# Nanobody substitutions against a MerR-type helix-turn-helix protein

The starting design is a 125-residue nanobody (VHH) that sits against the helices and adjoining loops of a bacterial HTH merR-type domain-containing protein. All structures and changes in binding described here are computed, not measured.

Target sequence: MKPKIKISESDPVYAIGIVSQLLQMPEWTLRALEKEGLVAPKRKFKKIRFYSMKDIKRLEYIHYLMDEKGVNISGVKVILEMEE

Starting nanobody: EVQLVESGGGLVQPGGSLRLSCAASGFTFSSRFMSWVRQAPGKGLEWIGRISNSGSTDYNPSLKSLVTISRDNSKNTLYLQMNSLRAEDTATYYCAKETNNNYDPSDPMAGLFYWGQGTTVTVSS

Folding the sequences together gives this model.
Amino acid sequence: MKPKIKISESDPVYAIGIVSQLLQMPEWTLRALEKEGLVAPKRKFKKIRFYSMKDIKRLEYIHYLMDEKGVNISGVKVILEMEE
Amino acid sequence: EVQLVESGGGLVQPGGSLRLSCAASGFTFSSRFMSWVRQAPGKGLEWIGRISNSGSTDYNPSLKSLVTISRDNSKNTLYLQMNSLRAEDTATYYCAKETNNNYDPSDPMAGLFYWGQGTTVTVSS
């Protein structure tokens, strides 16, 4: 039986640099989206931002709404609240 | 694929002027708002300003007197004119494509997902 890693989609295990590479999204954009309240990464170790897989999927959706559909920040907030 | 290529950086004396260019491809340049951002060595990113598809500009208040953003839609090119340069203006300058064509009053950098590799400006005697 081989070891099996289990990571919950809610586990904040991805540092901001990893998320930036995975999403091809600048770290400054990730910080700005947090400042707007669209994502809430957890602070660990010397206040480094850590994101969950759920956060990453949310960021992908935010990018889609803003870049492909042209939705502004206020509209993204409303859409995300309606889908909670 | 969105591509943004900045050029025109180099060494300039204090008090001098410099115009940077950004060649854009992979999207309809004439329909998009564009921004300039800079990063001084060892410092965080600083938003400089933006220009609408029709040419209206909005600037970081701390930089407004130093910079002018313009565009030439026929050449798919964005420009940053800088005047009265100081040593503190030494930085890498990036252009960025805006996503939603609507300046968001909260944080101007929240919609900047695409940016170039930058061009370096050094202000030194």

Numbering runs sequentially along each chain and follows no antibody scheme.

The binder makes most of its contacts through CDR3. Its Phe113 rests among target Met25, Thr29, Leu33, His63 and Met66. Nearby, binder Lys97 forms a salt bridge with target Asp67, and binder Tyr114 hydrogen-bonds to His63 and Asp67. Binder Ser106 and Asp107 hydrogen-bond to target Glu36, while binder Asp104 reaches the backbone of target Ile73. The target's Trp28 is covered by binder Met109 and the framework residues Val37, Leu45 and Trp115.

Each trial is compared with the parent sequence, meaning the best design up to that point.

## 1. Phe113 to Trp

Swapping in Trp for Phe113 is predicted to leave the nanobody a weaker binder. The phenyl ring occupies a largely nonpolar patch around target Met25, Leu33 and Met66. The larger indole may fit it less well, though the variant cannot be placed reliably on the target.

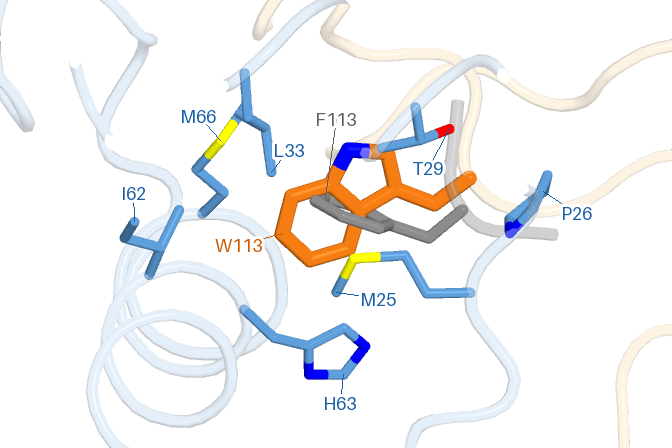
Phe113 to Trp, with the old side chain gray, the new one orange and target residues, including Met25, His63 and Met66, blue. These views use one predicted model apiece and draw its polar contacts as dashes; only those that persist from model to model count as bonds in the text.

## 2. Phe113 to Arg

Changing Phe113 to Arg probably impairs binding, by the prediction. No dependable pose emerges, but burying a charge where the ring meets the target's methionines and Leu33 would plausibly be costly.

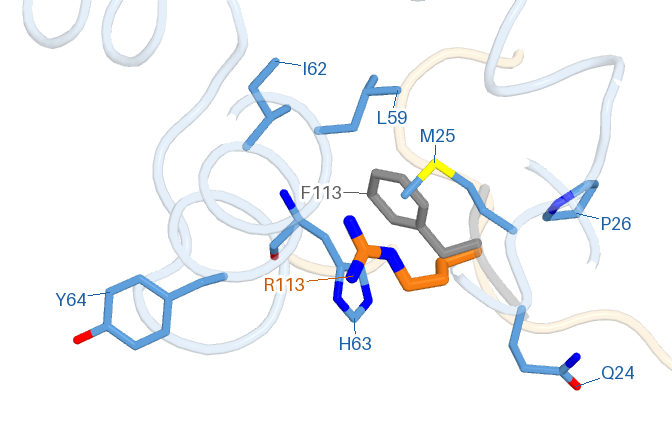
Phe113 to Arg, overlaid on the parent's pose near target Met25, Ile62 and His63.

## 3. Arg32 to Glu and Asn102 to Asp

Together, Arg32 to Glu and Asn102 to Asp are expected to weaken the complex. In the parent sequence, Arg32 of CDR1 only grazes target Asp67, and Asn102 of CDR3 grazes target Asn72. Glutamate might repel Asp67, but the variant's placement is uncertain and the two effects cannot be separated.

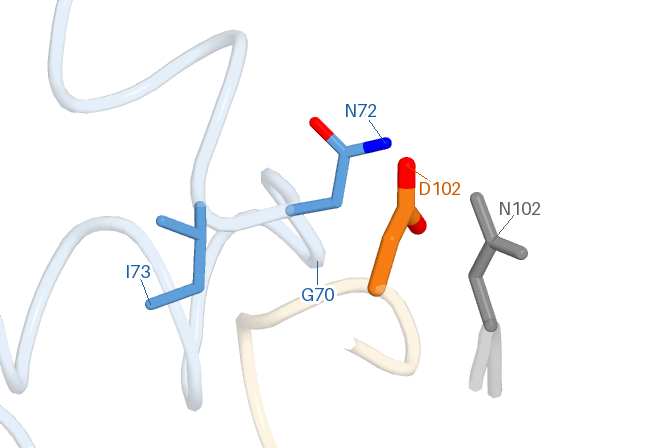
Asn102 to Asp, overlaid on the parent's pose beside target Gly70, Asn72 and Ile73.

## 4. Asn100 to Thr and Phe113 to Tyr

Owing to Asn100 to Thr and Phe113 to Tyr, the modelled complex weakens. Asn100 lightly brushes target Met66 and the loop from Gly70 to Asn72, whereas Phe113 is well packed. An added hydroxyl may suit the ring's surroundings poorly, though with paired substitutions and no trustworthy pose, the cause stays open.

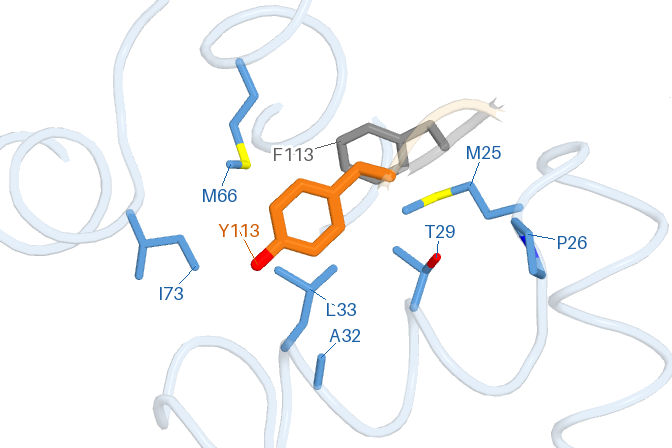
Phe113 to Tyr among target Met25, Thr29, Leu33 and Met66.

## 5. Tyr114 to Phe

If the binder is given Tyr114 to Phe, it is predicted to bind the target worse. Phenylalanine keeps the ring but lacks the hydroxyl, so a loss of hydrogen bonding to target His63 and Asp67 is a reasonable explanation. The new contacts themselves are unresolved.

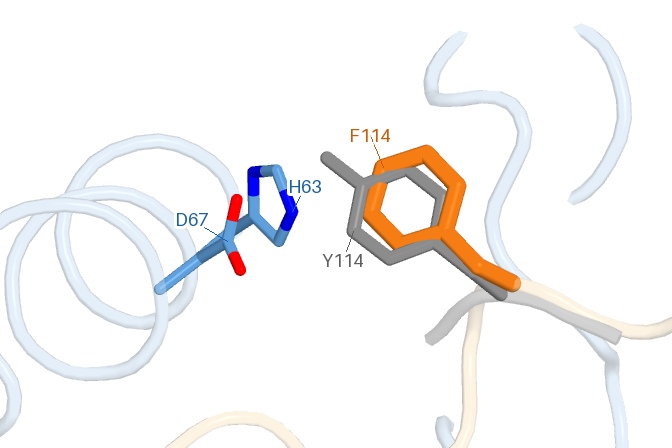
Tyr114 to Phe, overlaid on the parent's pose beside target His63 and Asp67.

## 6. Glu98 to Asp and Ser106 to Ile

Predicted binding after Glu98 to Asp and Ser106 to Ile is far better than that of the parent sequence. Position 98 has no lasting target contact before or after. Ser106 hydrogen-bonds to target Glu36, while Ile106 bonds to it through the backbone and also lies against Lys35 and Glu36, whose side-chain carbons offer some nonpolar surface.

Elsewhere, binder Arg32 gains a hydrogen bond to the backbone of target Asp67. Binder Thr99 loses its packing against Met66 and Asp67, as does binder Asp104 against Ile73. The isoleucine is the more visible change, but Asp98 could help by shaping CDR3, so the credit belongs to the pair. Both are carried forward.

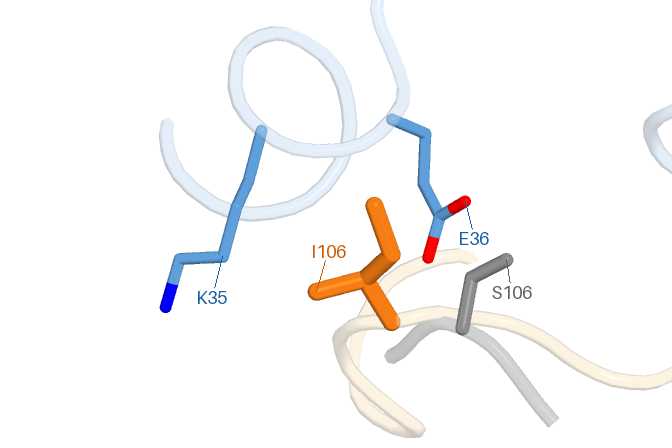
Ser106 to Ile beside target Lys35 and Glu36.

## 7. Leu112 to Gly and Tyr114 to Asp

Swapping in Gly for Leu112 and Asp for Tyr114 is predicted to leave a far weaker binder, with no clear pose. In the parent sequence, the Leu112 backbone hydrogen-bonds to target Thr29, and Tyr114 bonds to and leans on target His63. Glycine may loosen that backbone, while aspartate removes the ring and brings negative charge near target Asp67.

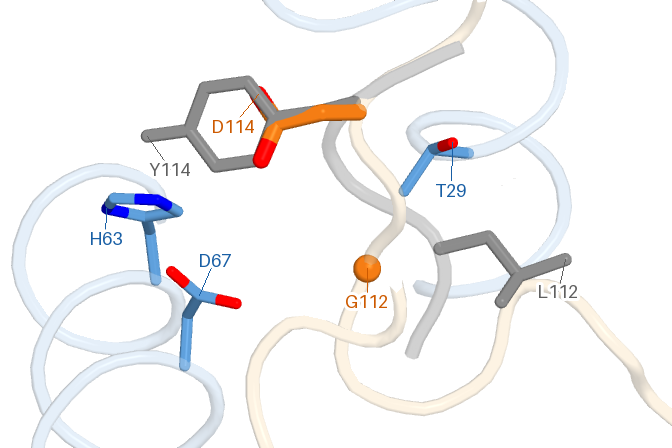
Leu112 to Gly and Tyr114 to Asp, overlaid on the parent's pose near target Thr29, His63 and Asp67.

## 8. Leu112 to Ile and Phe113 to Gln

Combining Leu112 to Ile with Phe113 to Gln greatly impairs computed binding. Glutamine gives up the ring that touches target Met25, Thr29, His63, Met66 and Asp67, and isoleucine branches close to the backbone that bonds to Thr29. Either could matter, and the modelled arrangement is too uncertain to tell.

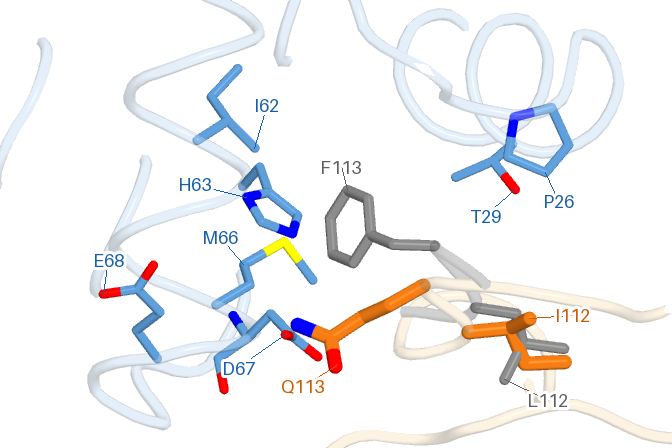
Leu112 to Ile and Phe113 to Gln, overlaid on the parent's pose near target Thr29, His63 and Met66.

## 9. Arg32 to Tyr

Arg32 to Tyr is expected to weaken the complex greatly. In the current parent sequence, the arginine forms a salt bridge with target Asp67 and a hydrogen bond to its backbone. The variant has no reliable pose, but a neutral tyrosine cannot supply that charge pairing.

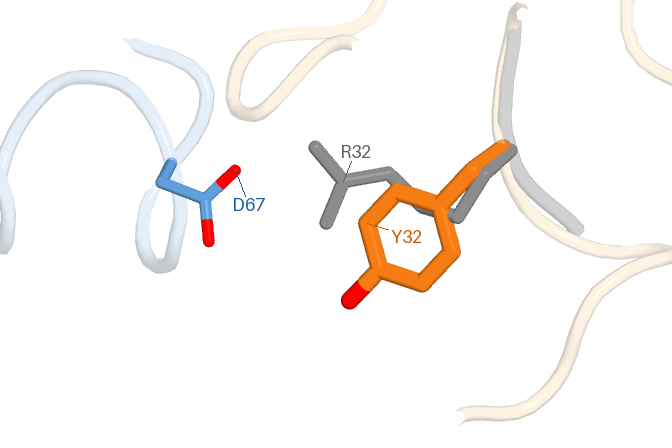
Arg32 to Tyr, overlaid on the parent's pose beside target Asp67.

## 10. Arg32 to Ser

Owing to Arg32 to Ser, the predicted complex weakens sharply, and its geometry is again uncertain. Since a small polar residue and a large aromatic one both fare badly, the likely cause is the loss of arginine's charge and reach toward target Asp67.

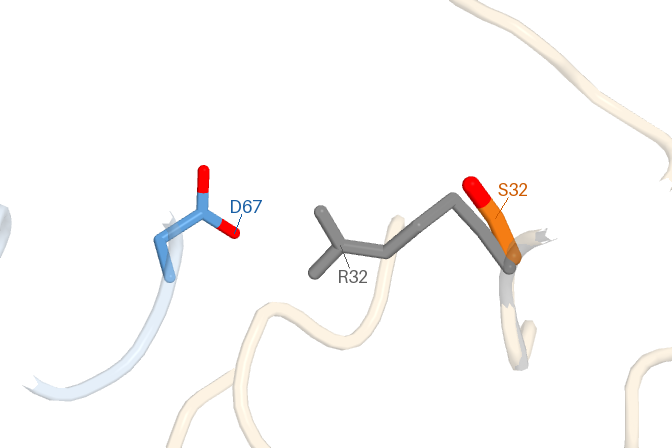
Arg32 to Ser, overlaid on the parent's pose beside target Asp67.

## 11. Met109 to Ile

If the binder is given Met109 to Ile, it is expected to bind the target better. In this parent sequence, the methionine only skims target Trp28, Thr29 and Ala32. Isoleucine settles against Trp28 and Ala32, suggesting that a compact, less flexible side chain suits this helix face. Binder Thr99 also regains contact with target Met66, while Ile106 loses its packing against target Lys35. Ile109 is carried forward.

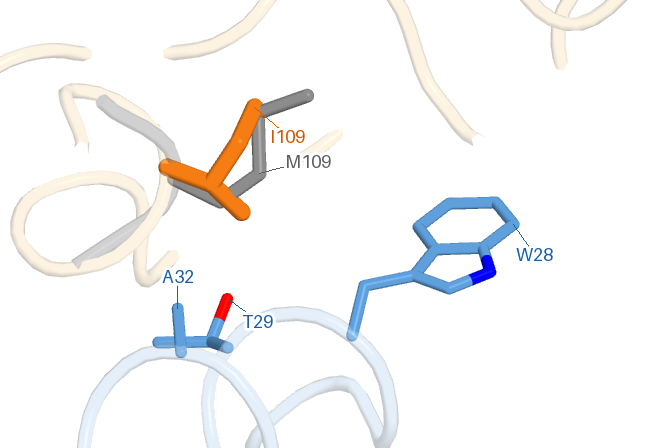
Met109 to Ile beside target Trp28, Thr29 and Ala32.

## 12. Pro105 to Ser

Computed binding after Pro105 to Ser is far better than that of the parent sequence. The proline makes no steady target contact, and the serine only brushes target Glu36 and Ile73, too little to explain the gain. However, binder Asp104 now packs against Ile73, and binder Ala110 against Glu36. Removing proline's backbone constraint may let CDR3 sit more closely. Ser105 is carried forward.

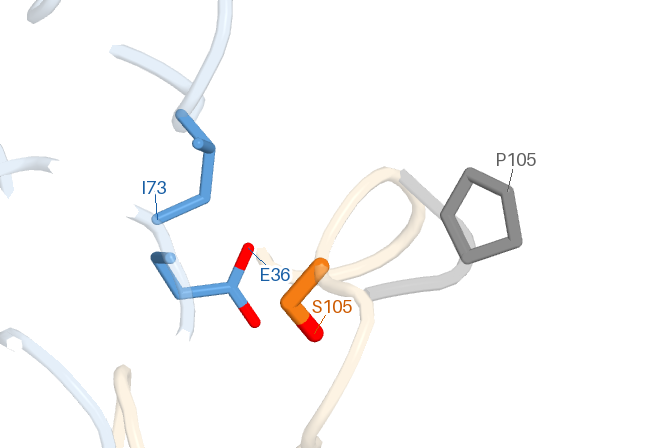
Pro105 to Ser near target Glu36 and Ile73, with the old binder overlaid on the new pose.

## 13. Leu112 to Val

Swapping in Val for Leu112 is predicted to leave a weaker binder. The backbone hydrogen bond to target Thr29 survives, so the contacts do not explain the result.

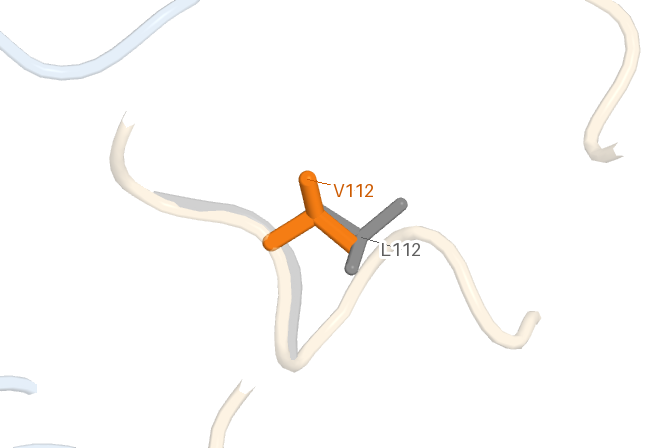
Leu112 to Val, with no target residue near enough to be drawn.

## 14. Asp104 to Val

Asp104 to Val severely impairs predicted binding. The aspartate hydrogen-bonds to target Asn72 and Ser74 and to the backbone of Ile73 and Ser74, while resting against Asn72 and Ile73. A carboxylate suits such a junction of loop and helix, where backbone NH groups often lack partners. Valine's side chain cannot accept hydrogen bonds and keeps no steady contact. New packing of binder Tyr103 on target Asn72, and of Ile106 on target Lys35, does not compensate.

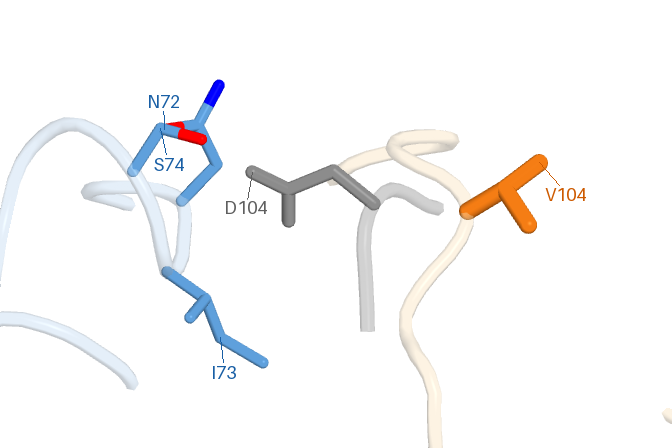
Asp104 to Val beside target Asn72, Ile73 and Ser74.

## 15. Asn101 to Tyr and Asp104 to Ser

Asn101 to Tyr together with Asp104 to Ser is expected to weaken the complex. Asn101 hydrogen-bonds to the backbone of target Gly70 and touches Asn72, whereas the tyrosine lies across Met66, Val71 and Asn72 without that bond. Ser104 holds none of the aspartate's contacts, and binder Ala110 loses its packing against target Glu36. The lost hydrogen bonds seem to outweigh the added packing, although the tyrosine's own effect is unknown.

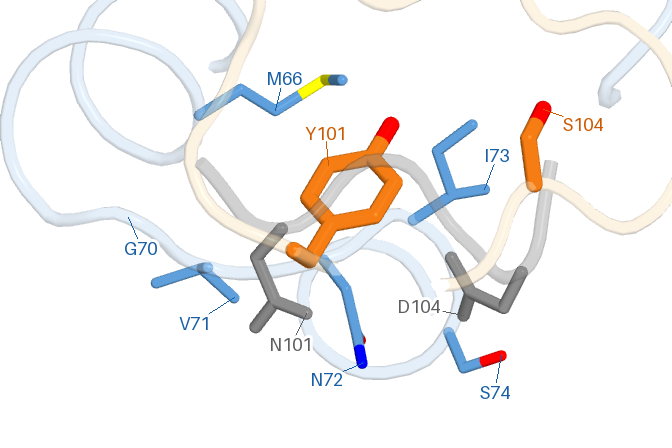
Asn101 to Tyr and Asp104 to Ser near target Met66 and Gly70 through Ser74.

## 16. Asp104 to Gly

Owing to Asp104 to Gly, the modelled complex weakens. The aspartate's hydrogen bonds give way to glancing contact with target Glu36, Ile73 and Ser74, and binder Asn101 loses its bond to Gly70. Binder Ser105 gains a hydrogen bond to Glu36 and binder Tyr103 packs against Asn72. This adjustment may be why glycine costs less than valine.

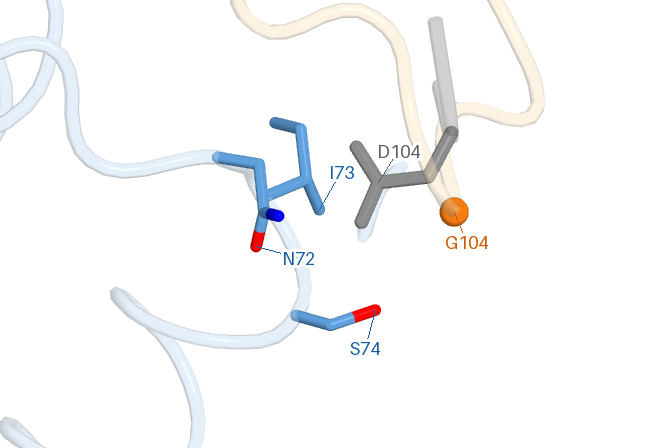
Asp104 to Gly beside target Asn72, Ile73 and Ser74.

## 17. Phe113 to Trp

If the current parent sequence is given Phe113 to Trp, it is predicted to bind worse, as in trial 1. The indole keeps target Met25, Thr29 and His63 and reaches Leu33 and Ile62, but gives up Met66 and Asp67. Binder Asn101 also loses its packing against target Asn72. The larger ring appears to shift the fit without improving it.

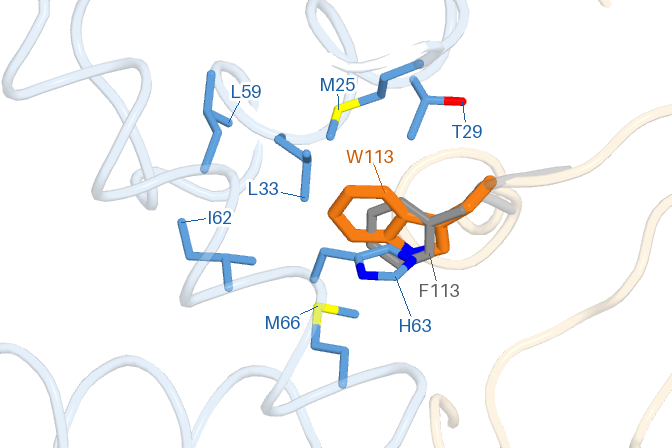
Phe113 to Trp among target Met25, Leu33, Ile62, His63 and Met66.

## 18. Phe113 to Ile

Predicted binding after Phe113 to Ile is far worse than that of the parent sequence. Isoleucine retains target Met25 and His63 but loses Thr29, Met66 and Asp67, and new contact between binder Ala110 and target Leu33 does not make up for it. Hydrophobicity alone seems insufficient without the ring's size and flat shape.

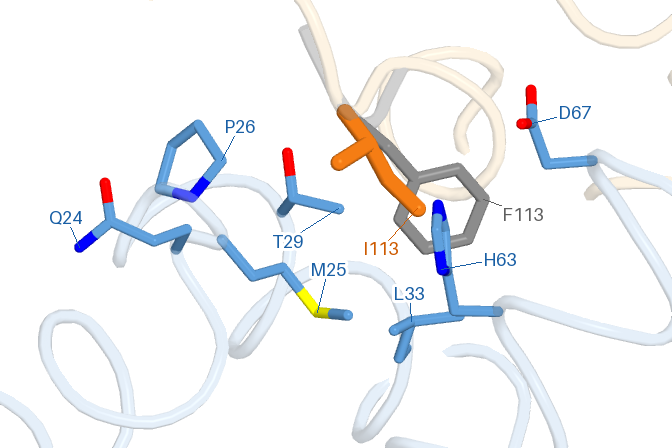
Phe113 to Ile among target Met25, Thr29, His63 and Asp67.

## The final design and what the target favors

The best design comes from trial 12. It carries Glu98 to Asp, Pro105 to Ser, Ser106 to Ile and Met109 to Ile, and is predicted to bind far better than the start, with a confidently modelled interface.

Final nanobody: EVQLVESGGGLVQPGGSLRLSCAASGFTFSSRFMSWVRQAPGKGLEWIGRISNSGSTDYNPSLKSLVTISRDNSKNTLYLQMNSLRAEDTATYYCAKDTNNNYDSIDPIAGLFYWGQGTTVTVSS

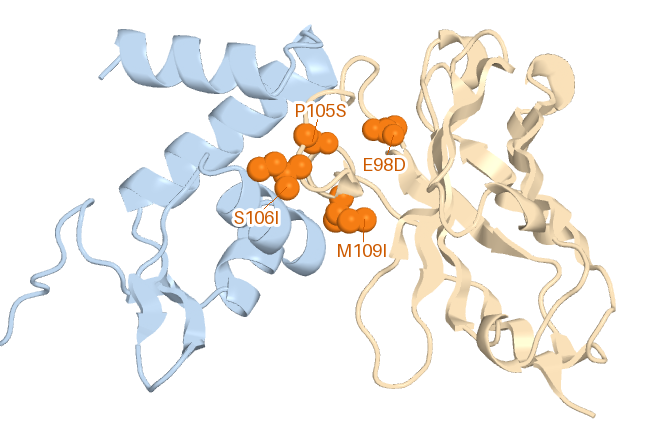
The final complex, with the target pale blue, the binder pale orange and side chains that differ from the start as orange spheres.

The predictions favor a closely fitted nonpolar center. Binder position 113 does best with phenylalanine against target Met25, Thr29, His63 and Met66. Isoleucine suits position 109, which joins framework Leu45, Tyr94 and Trp115 around target Trp28.

Around that center, they favor specific polar partners: binder Arg32 for target Asp67, Tyr114 for target His63, and Asp104 for target Asn72 through Ser74. Binder Lys97 also pairs with Asp67, though no trial varies it. Within CDR3, serine is preferred to proline at 105 and leucine to valine at 112, while Ile106, against target Glu36, is favored in combination with Asp98.

On these predictions, the changes to avoid are enlarging, shrinking or charging the side chain at 113, removing the positive charge at 32, dropping the hydroxyl at 114, and giving up the carboxylate at 104.